Designing a minibinder against a STAS/SEC14 domain-containing protein

Our target is a STAS/SEC14 domain-containing protein from Hyphomicrobiales.

Here is its sequence, which may be one domain of the protein: MISFSIRGDGIIHLHLCPPYAETDEESYLAALDRIGEIERPYAMVVDISGHVHLSREGELRQAAWAKRTRTQISAHCLAVALVRETPNPRSQQSFSRLWNIPVHVTSDSDEAMRFATGHLPASGKRP

And here is the starting binder: MSEVQRAVAAYDRAADRSFDELRAIARAKDLTANFFVFSTKLGLFVGDIERAANDPDLTPEEKLARAGRIFDEMMASVERHREEFQ

Modelled complex:
């Protein structure tokens, strides 16, 4: 199951959880395309549970997306919080260096949300 | 096919082999997030090689030298990720 939402405060929440279906890969890649089109400040919470596998083609498309959108993401994405059952600090360092943005990896979804919202201009719409 | 084009084609094949090799390792060890980062960096290196090879301000020799240095950095990155996936 793939859930994707854009909140009015600029939080994008992408949630990947079992049960996974054949159509979930296309739904995930479509969500990435929507993220790559955002032209205003945002922060992401990406919550992944269970075992997730993209096809070879899906992984190529994901990598092509990240390459194509790198400048746009670096300009507009202010932070990424990753929620994983077993957080990997090396992933935090790798993602941070890839996009040159703050990244936090945690098993606590409330902590992830606080991290992401803390990087938004709090009332950036109203200086 | 020019010497620059032959080198880039060889570098692209090496990148493709590295992608498939590390994909297999990452899937076996459930390291999909780490593979995402690796595969994106790999694509960036390939793009940088292509830009060097197509830079109109460079001589063919300069294109080869720059593309070769970027390729060496790419393969060092592949080796680092292989070690991390262990």

Every structure and binding outcome we discuss is predicted by a model, not measured.

We begin with D to H at position 30, in a binder loop, and the prediction is essentially no effect on binding. Aspartate hydrogen-bonds to the target's H51 and rests against it, and histidine does both too, so the negative charge seems dispensable. The starting design remains our best so far, the incumbent.

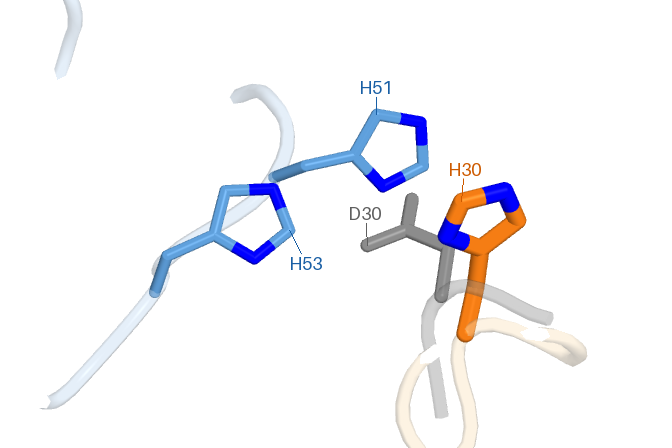
D to H at position 30, with the old side chain in gray, the new one in orange, and target H51 and H53 in blue. These views use one predicted model apiece and draw its polar contacts as dashes; a bond that most other predictions lack is treated as absent in the text.

Now take A to S at position 33, in the binder's second helix. Next to the incumbent, this variant is predicted to bind about equally well. Alanine only grazes the target's R84 and F95. Serine settles against F95, but that small addition apparently counts for little, and we keep alanine.

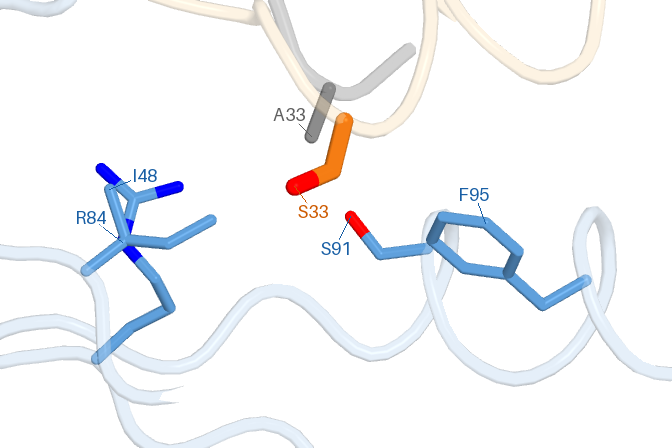
A to S at position 33, with target I48, R84, S91 and F95.

With R to P at position 27, in the first helix, predicted affinity worsens sharply. Arginine lies against the target's H53 and hydrogen-bonds to the backbone of L54, while the proline variant cannot be placed reliably on the target. Proline cannot donate that bond and tends to disrupt helices, and either could be responsible.

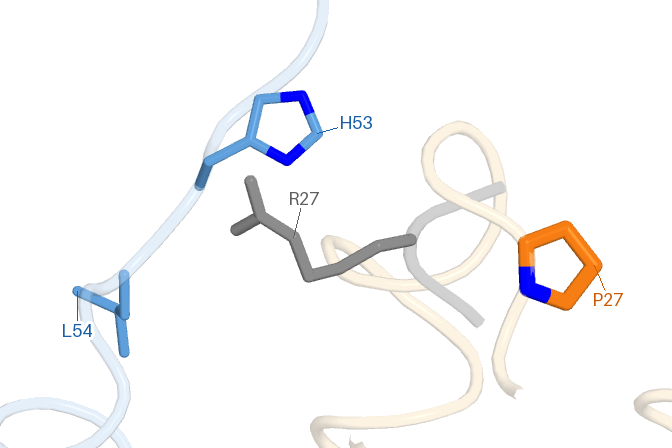
R to P at position 27, beside target H53 and L54.

For D to L at position 20, also in the first helix, the prediction is strongly unfavorable. Aspartate forms a salt bridge with the target's R56, and with leucine no dependable complex emerges. A hydrocarbon side chain cannot pair with that positive charge, which suggests the bridge is an important anchor.

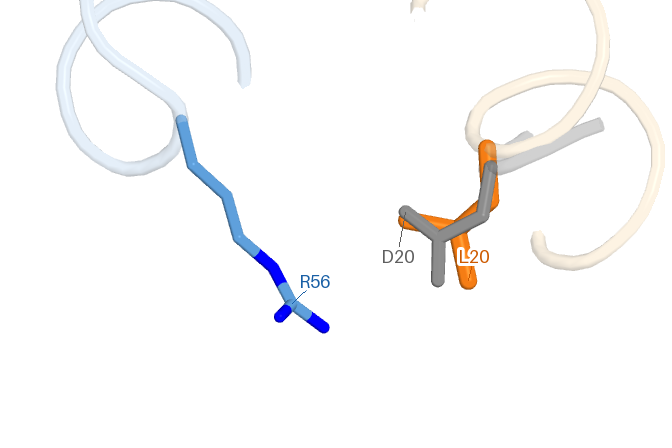
D to L at position 20, beside target R56.

A turn along the helix, we have R to K at position 23. This variant is expected to bind far worse than the incumbent. Arginine hydrogen-bonds to the target's L54 backbone, lies against R56 and E59, and forms a salt bridge with E59. Lysine keeps the charge, yet leaves the binder's placement uncertain. It probably lacks the reach and the broad hydrogen-bonding tip to serve these partners together.

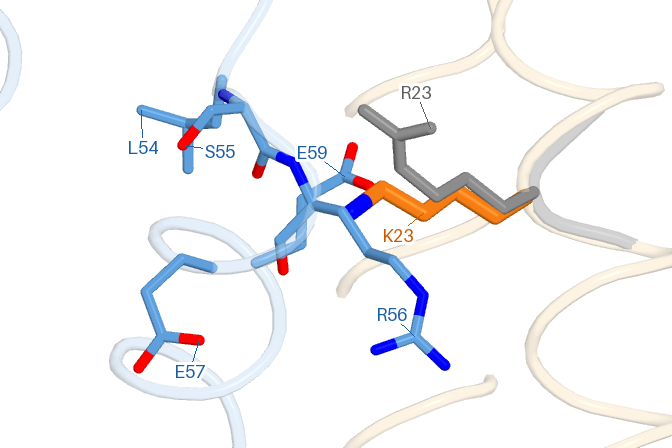
R to K at position 23, laid onto the earlier design's pose, with target L54, R56 and E59.

Next comes A to D at position 33, and predicted affinity improves greatly. Where alanine hardly reached the target, aspartate forms a salt bridge with its R84 and fits against S91 and F95. Since serine made little difference here, the negative charge is the likely reason. Elsewhere, the backbone of binder G43 gains a hydrogen bond to target K67, and binder F36 loses touch with target W99. This variant becomes the incumbent.

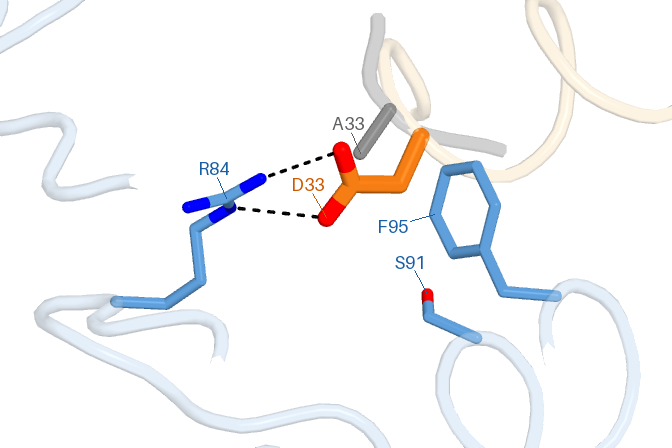
A to D at position 33, with target R84, S91 and F95.

For F to N at position 36, in the second helix, the computed effect is strongly unfavorable. Phenylalanine nestles among the target's Q62, W65, A66 and F95, whereas asparagine offers only a hydrogen bond to Q62. Binder T32 gains a bond to target H53, and binder G43 loses its bond to target K67. The new polar contacts apparently cannot replace a ring filling a largely hydrophobic pocket.

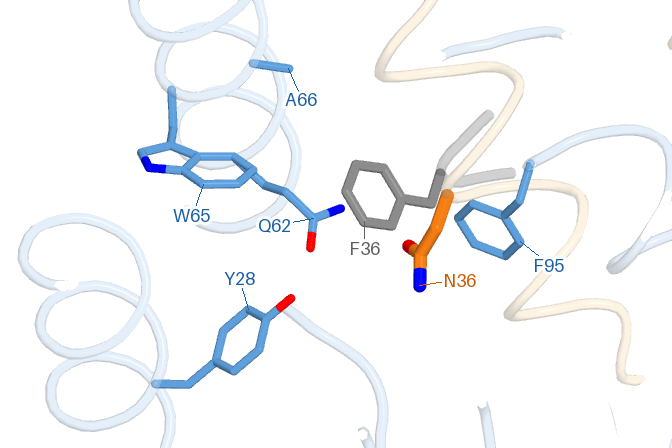
F to N at position 36, among target Y28, Q62, W65, A66 and F95.

What about F to L at position 36? Next to the incumbent, it is predicted to bind far worse. The ring's contacts give way to a complex too uncertain to interpret. Leucine is hydrophobic but smaller and branched, so the pocket may need phenylalanine's size and flat shape as well.

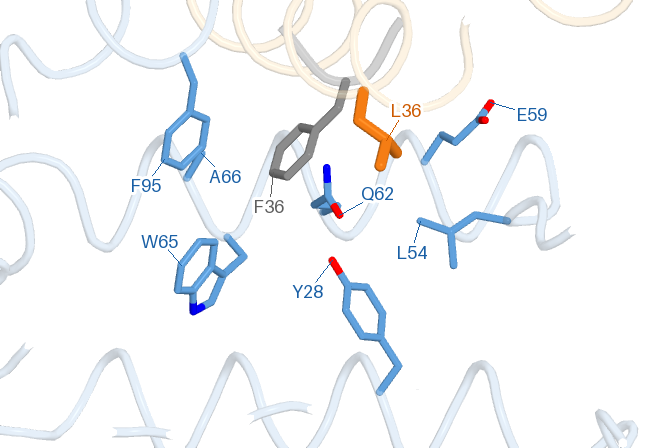
F to L at position 36, with target residues including Q62, W65, A66 and F95.

With R to V at position 23, modelled affinity drops steeply, and there is no trustworthy bound arrangement to inspect. Short, nonpolar valine can supply neither arginine's hydrogen bond to target L54 nor its salt bridge to E59, which plausibly explains the loss.

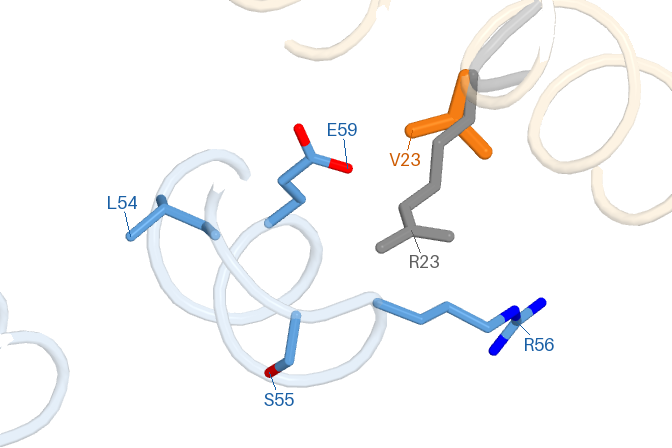
R to V at position 23, laid onto the earlier design's pose, with target L54, S55, R56 and E59.

Now two substitutions arrive together, F to Y at position 19 and F to W at position 36. The prediction is strongly unfavorable. In the incumbent, F19 leans on the target's R56, E59 and L60, and F36 fills the pocket by target W65 and F95. With both enlarged, the binder finds no convincing placement. Crowding or added polarity could be at fault, but we cannot tell at which site.

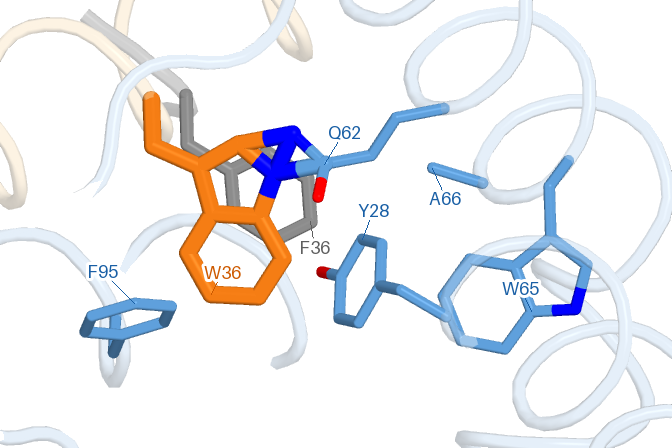
F to W at position 36, among target Y28, Q62, W65, A66 and F95.

Another pair is D to E at position 30 and D to E at position 33. This variant is expected to bind about as well as the incumbent. Position 30 trades packing against target H51 for a backbone hydrogen bond to it, and position 33 touches target R84 without the salt bridge or the S91 and F95 contacts. The binder shifts, so its T32 engages target V52 and its F35 meets target L54. Meanwhile its F19 leaves target E59 and L60, and its R23 loses the bond to L54. Gains and losses seem to cancel, and we keep both aspartates.

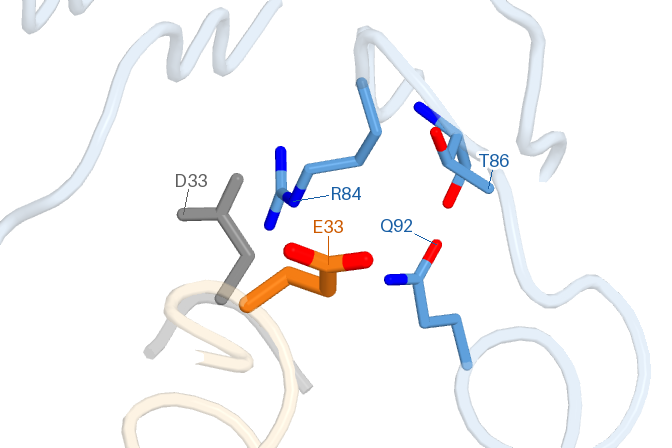
D to E at position 33, with the old binder laid onto the new pose, near target R84, T86 and Q92.

With F to L at position 19, in the first helix, predicted affinity falls a long way. Phenylalanine spreads across the target's R56, E59 and L60, while the leucine variant has no well-defined position on the target. A broad ring probably covers that surface in a way a smaller, branched side chain cannot.

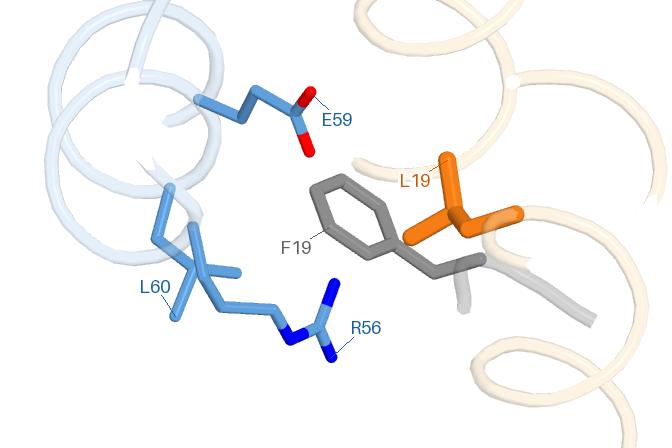
F to L at position 19, with target R56, E59 and L60.

For R to Y at position 23, the computed effect is unfavorable. Tyrosine hydrogen-bonds to the target backbone at L54 and R56 and lies against S55, R56 and E59, but arginine's salt bridge is gone. Elsewhere, binder T32 bonds to the backbone of target V52, binder F36 regains target W99, and binder G43 loses target K67. A long hydrogen-bond donor seems to do part of arginine's job, and the missing charge may explain the shortfall.

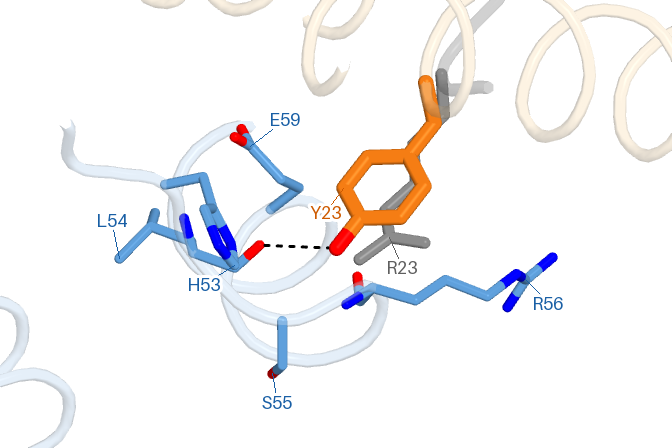
R to Y at position 23, with target H53, L54, S55, R56 and E59.

Now consider N to Q at position 34, in the second helix, with E to R at position 84, in the third. Next to the incumbent, this variant is predicted to bind better. Glutamine keeps asparagine's hydrogen bond to target S91 and, being longer, also reaches R90. The binder's E84 only brushed target R90, whereas its new R84 makes a backbone hydrogen bond there, though close to the like charge of target R97. Binder D33 also gains a bond to target S91. We cannot divide the credit, and both substitutions go into the new incumbent.

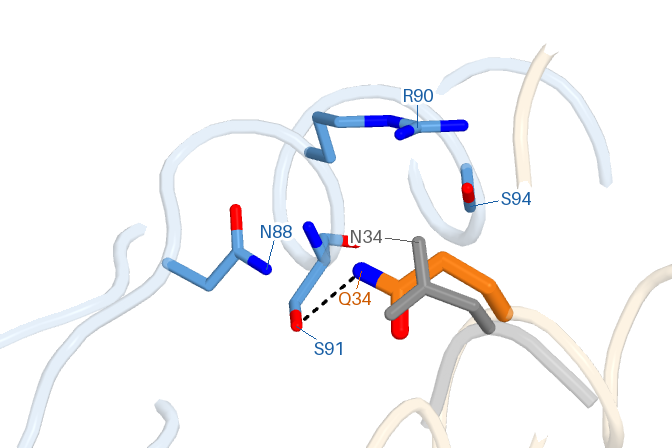
N to Q at position 34, with target N88, R90, S91 and S94.

With G to L at position 43, in the second helix, modelled affinity improves. Glycine's backbone hydrogen bond to target K67 disappears, and leucine rests on the target's A63 and A64. Those small nonpolar residues plausibly leave room for a larger hydrophobic partner, and leucine may also steady the helix. We carry it forward in the incumbent.

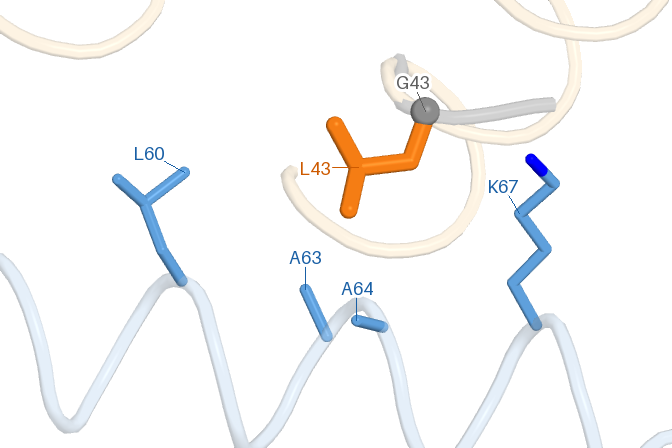
G to L at position 43, with target L60, A63, A64 and K67.

For D to T at position 33 together with F to Y at position 35, the prediction is strongly unfavorable. Threonine keeps the hydrogen bond to target S91 and the contact with F95, but loses the salt bridge to target R84. Tyrosine sits against target E59, as phenylalanine did. Binder D16 gains a salt bridge to target R56, while binder F19 slips off E59. The lost charge at position 33 is a natural suspect, though neither substitution is tested alone.

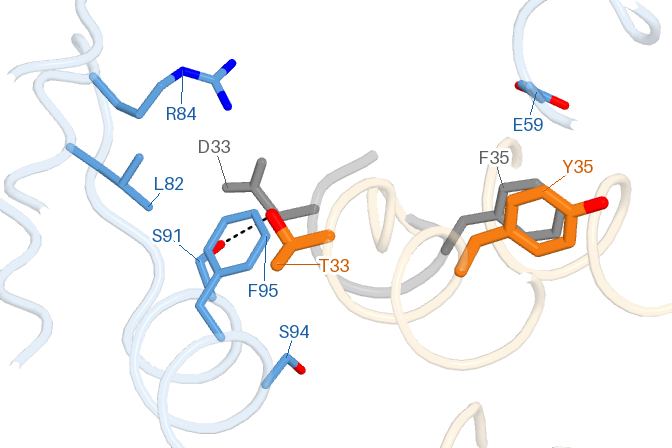
D to T at position 33 and F to Y at position 35, with target residues including E59, R84, S91 and F95.

Take R to L at position 23. This variant is expected to bind far worse than the incumbent, and its bound geometry is unresolved. Leucine suits a helix, but cannot reproduce arginine's polar links to target L54 and E59, so hydrophobic bulk alone appears insufficient.

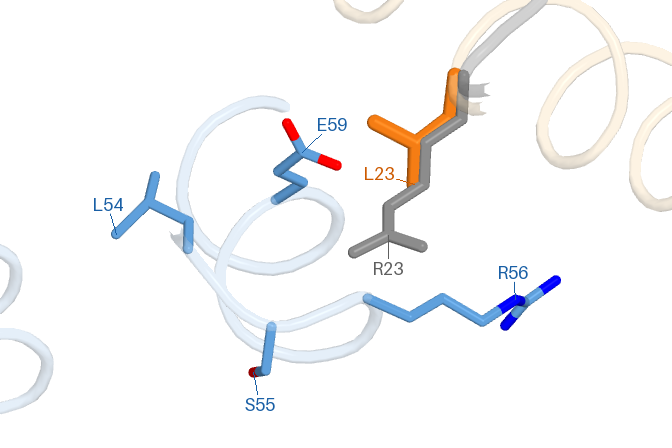
R to L at position 23, laid onto the earlier design's pose, with target L54, S55, R56 and E59.

Our best design overall therefore carries A to D at position 33, N to Q at position 34, G to L at position 43 and E to R at position 84. It is predicted to bind far better than the start, with a confidently modelled interface.

Here is its sequence: MSEVQRAVAAYDRAADRSFDELRAIARAKDLTDQFFVFSTKLLLFVGDIERAANDPDLTPEEKLARAGRIFDEMMASVERHRERFQ

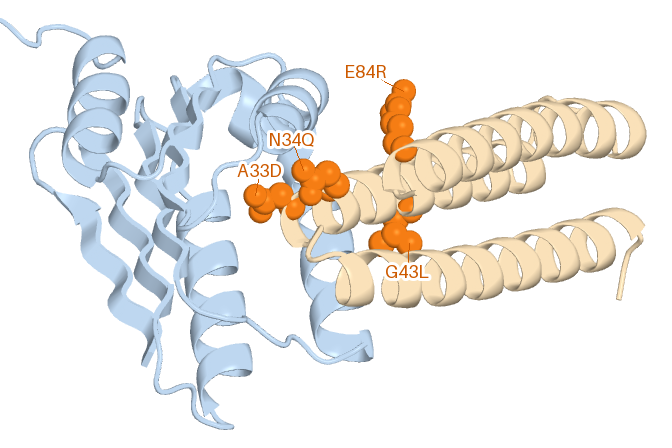
The whole final complex, with the target in pale blue, the binder in pale orange, and side chains that differ from the start as orange spheres.

So what does this target want? On the binder's first helix, the predictions favor phenylalanine at 19 against target R56, E59 and L60, aspartate at 20 paired with R56, and arginines at 23 and 27 bonding to the target's L54 backbone, with the one at 23 also bridging to E59.

On the second helix, they favor an acidic side chain at 33 facing target R84, phenylalanine at 36 in the pocket by target W65 and F95, and leucine at 43 over target A63 and A64. The binder's V37, T40 and L44 add packing, though they are never varied. Glutamine at 34 and the third helix's arginine at 84 are favored as a pair, near target R90, while loop position 30 looks tolerant.

The predictions argue against proline at 27, a hydrocarbon in place of the acid at 20, smaller side chains at 19 or 36, and replacing arginine at 23, even with lysine. At 19, 23 and 36, matching the charge or the hydrophobicity appears not to be enough, and the side chain's shape has to fit too.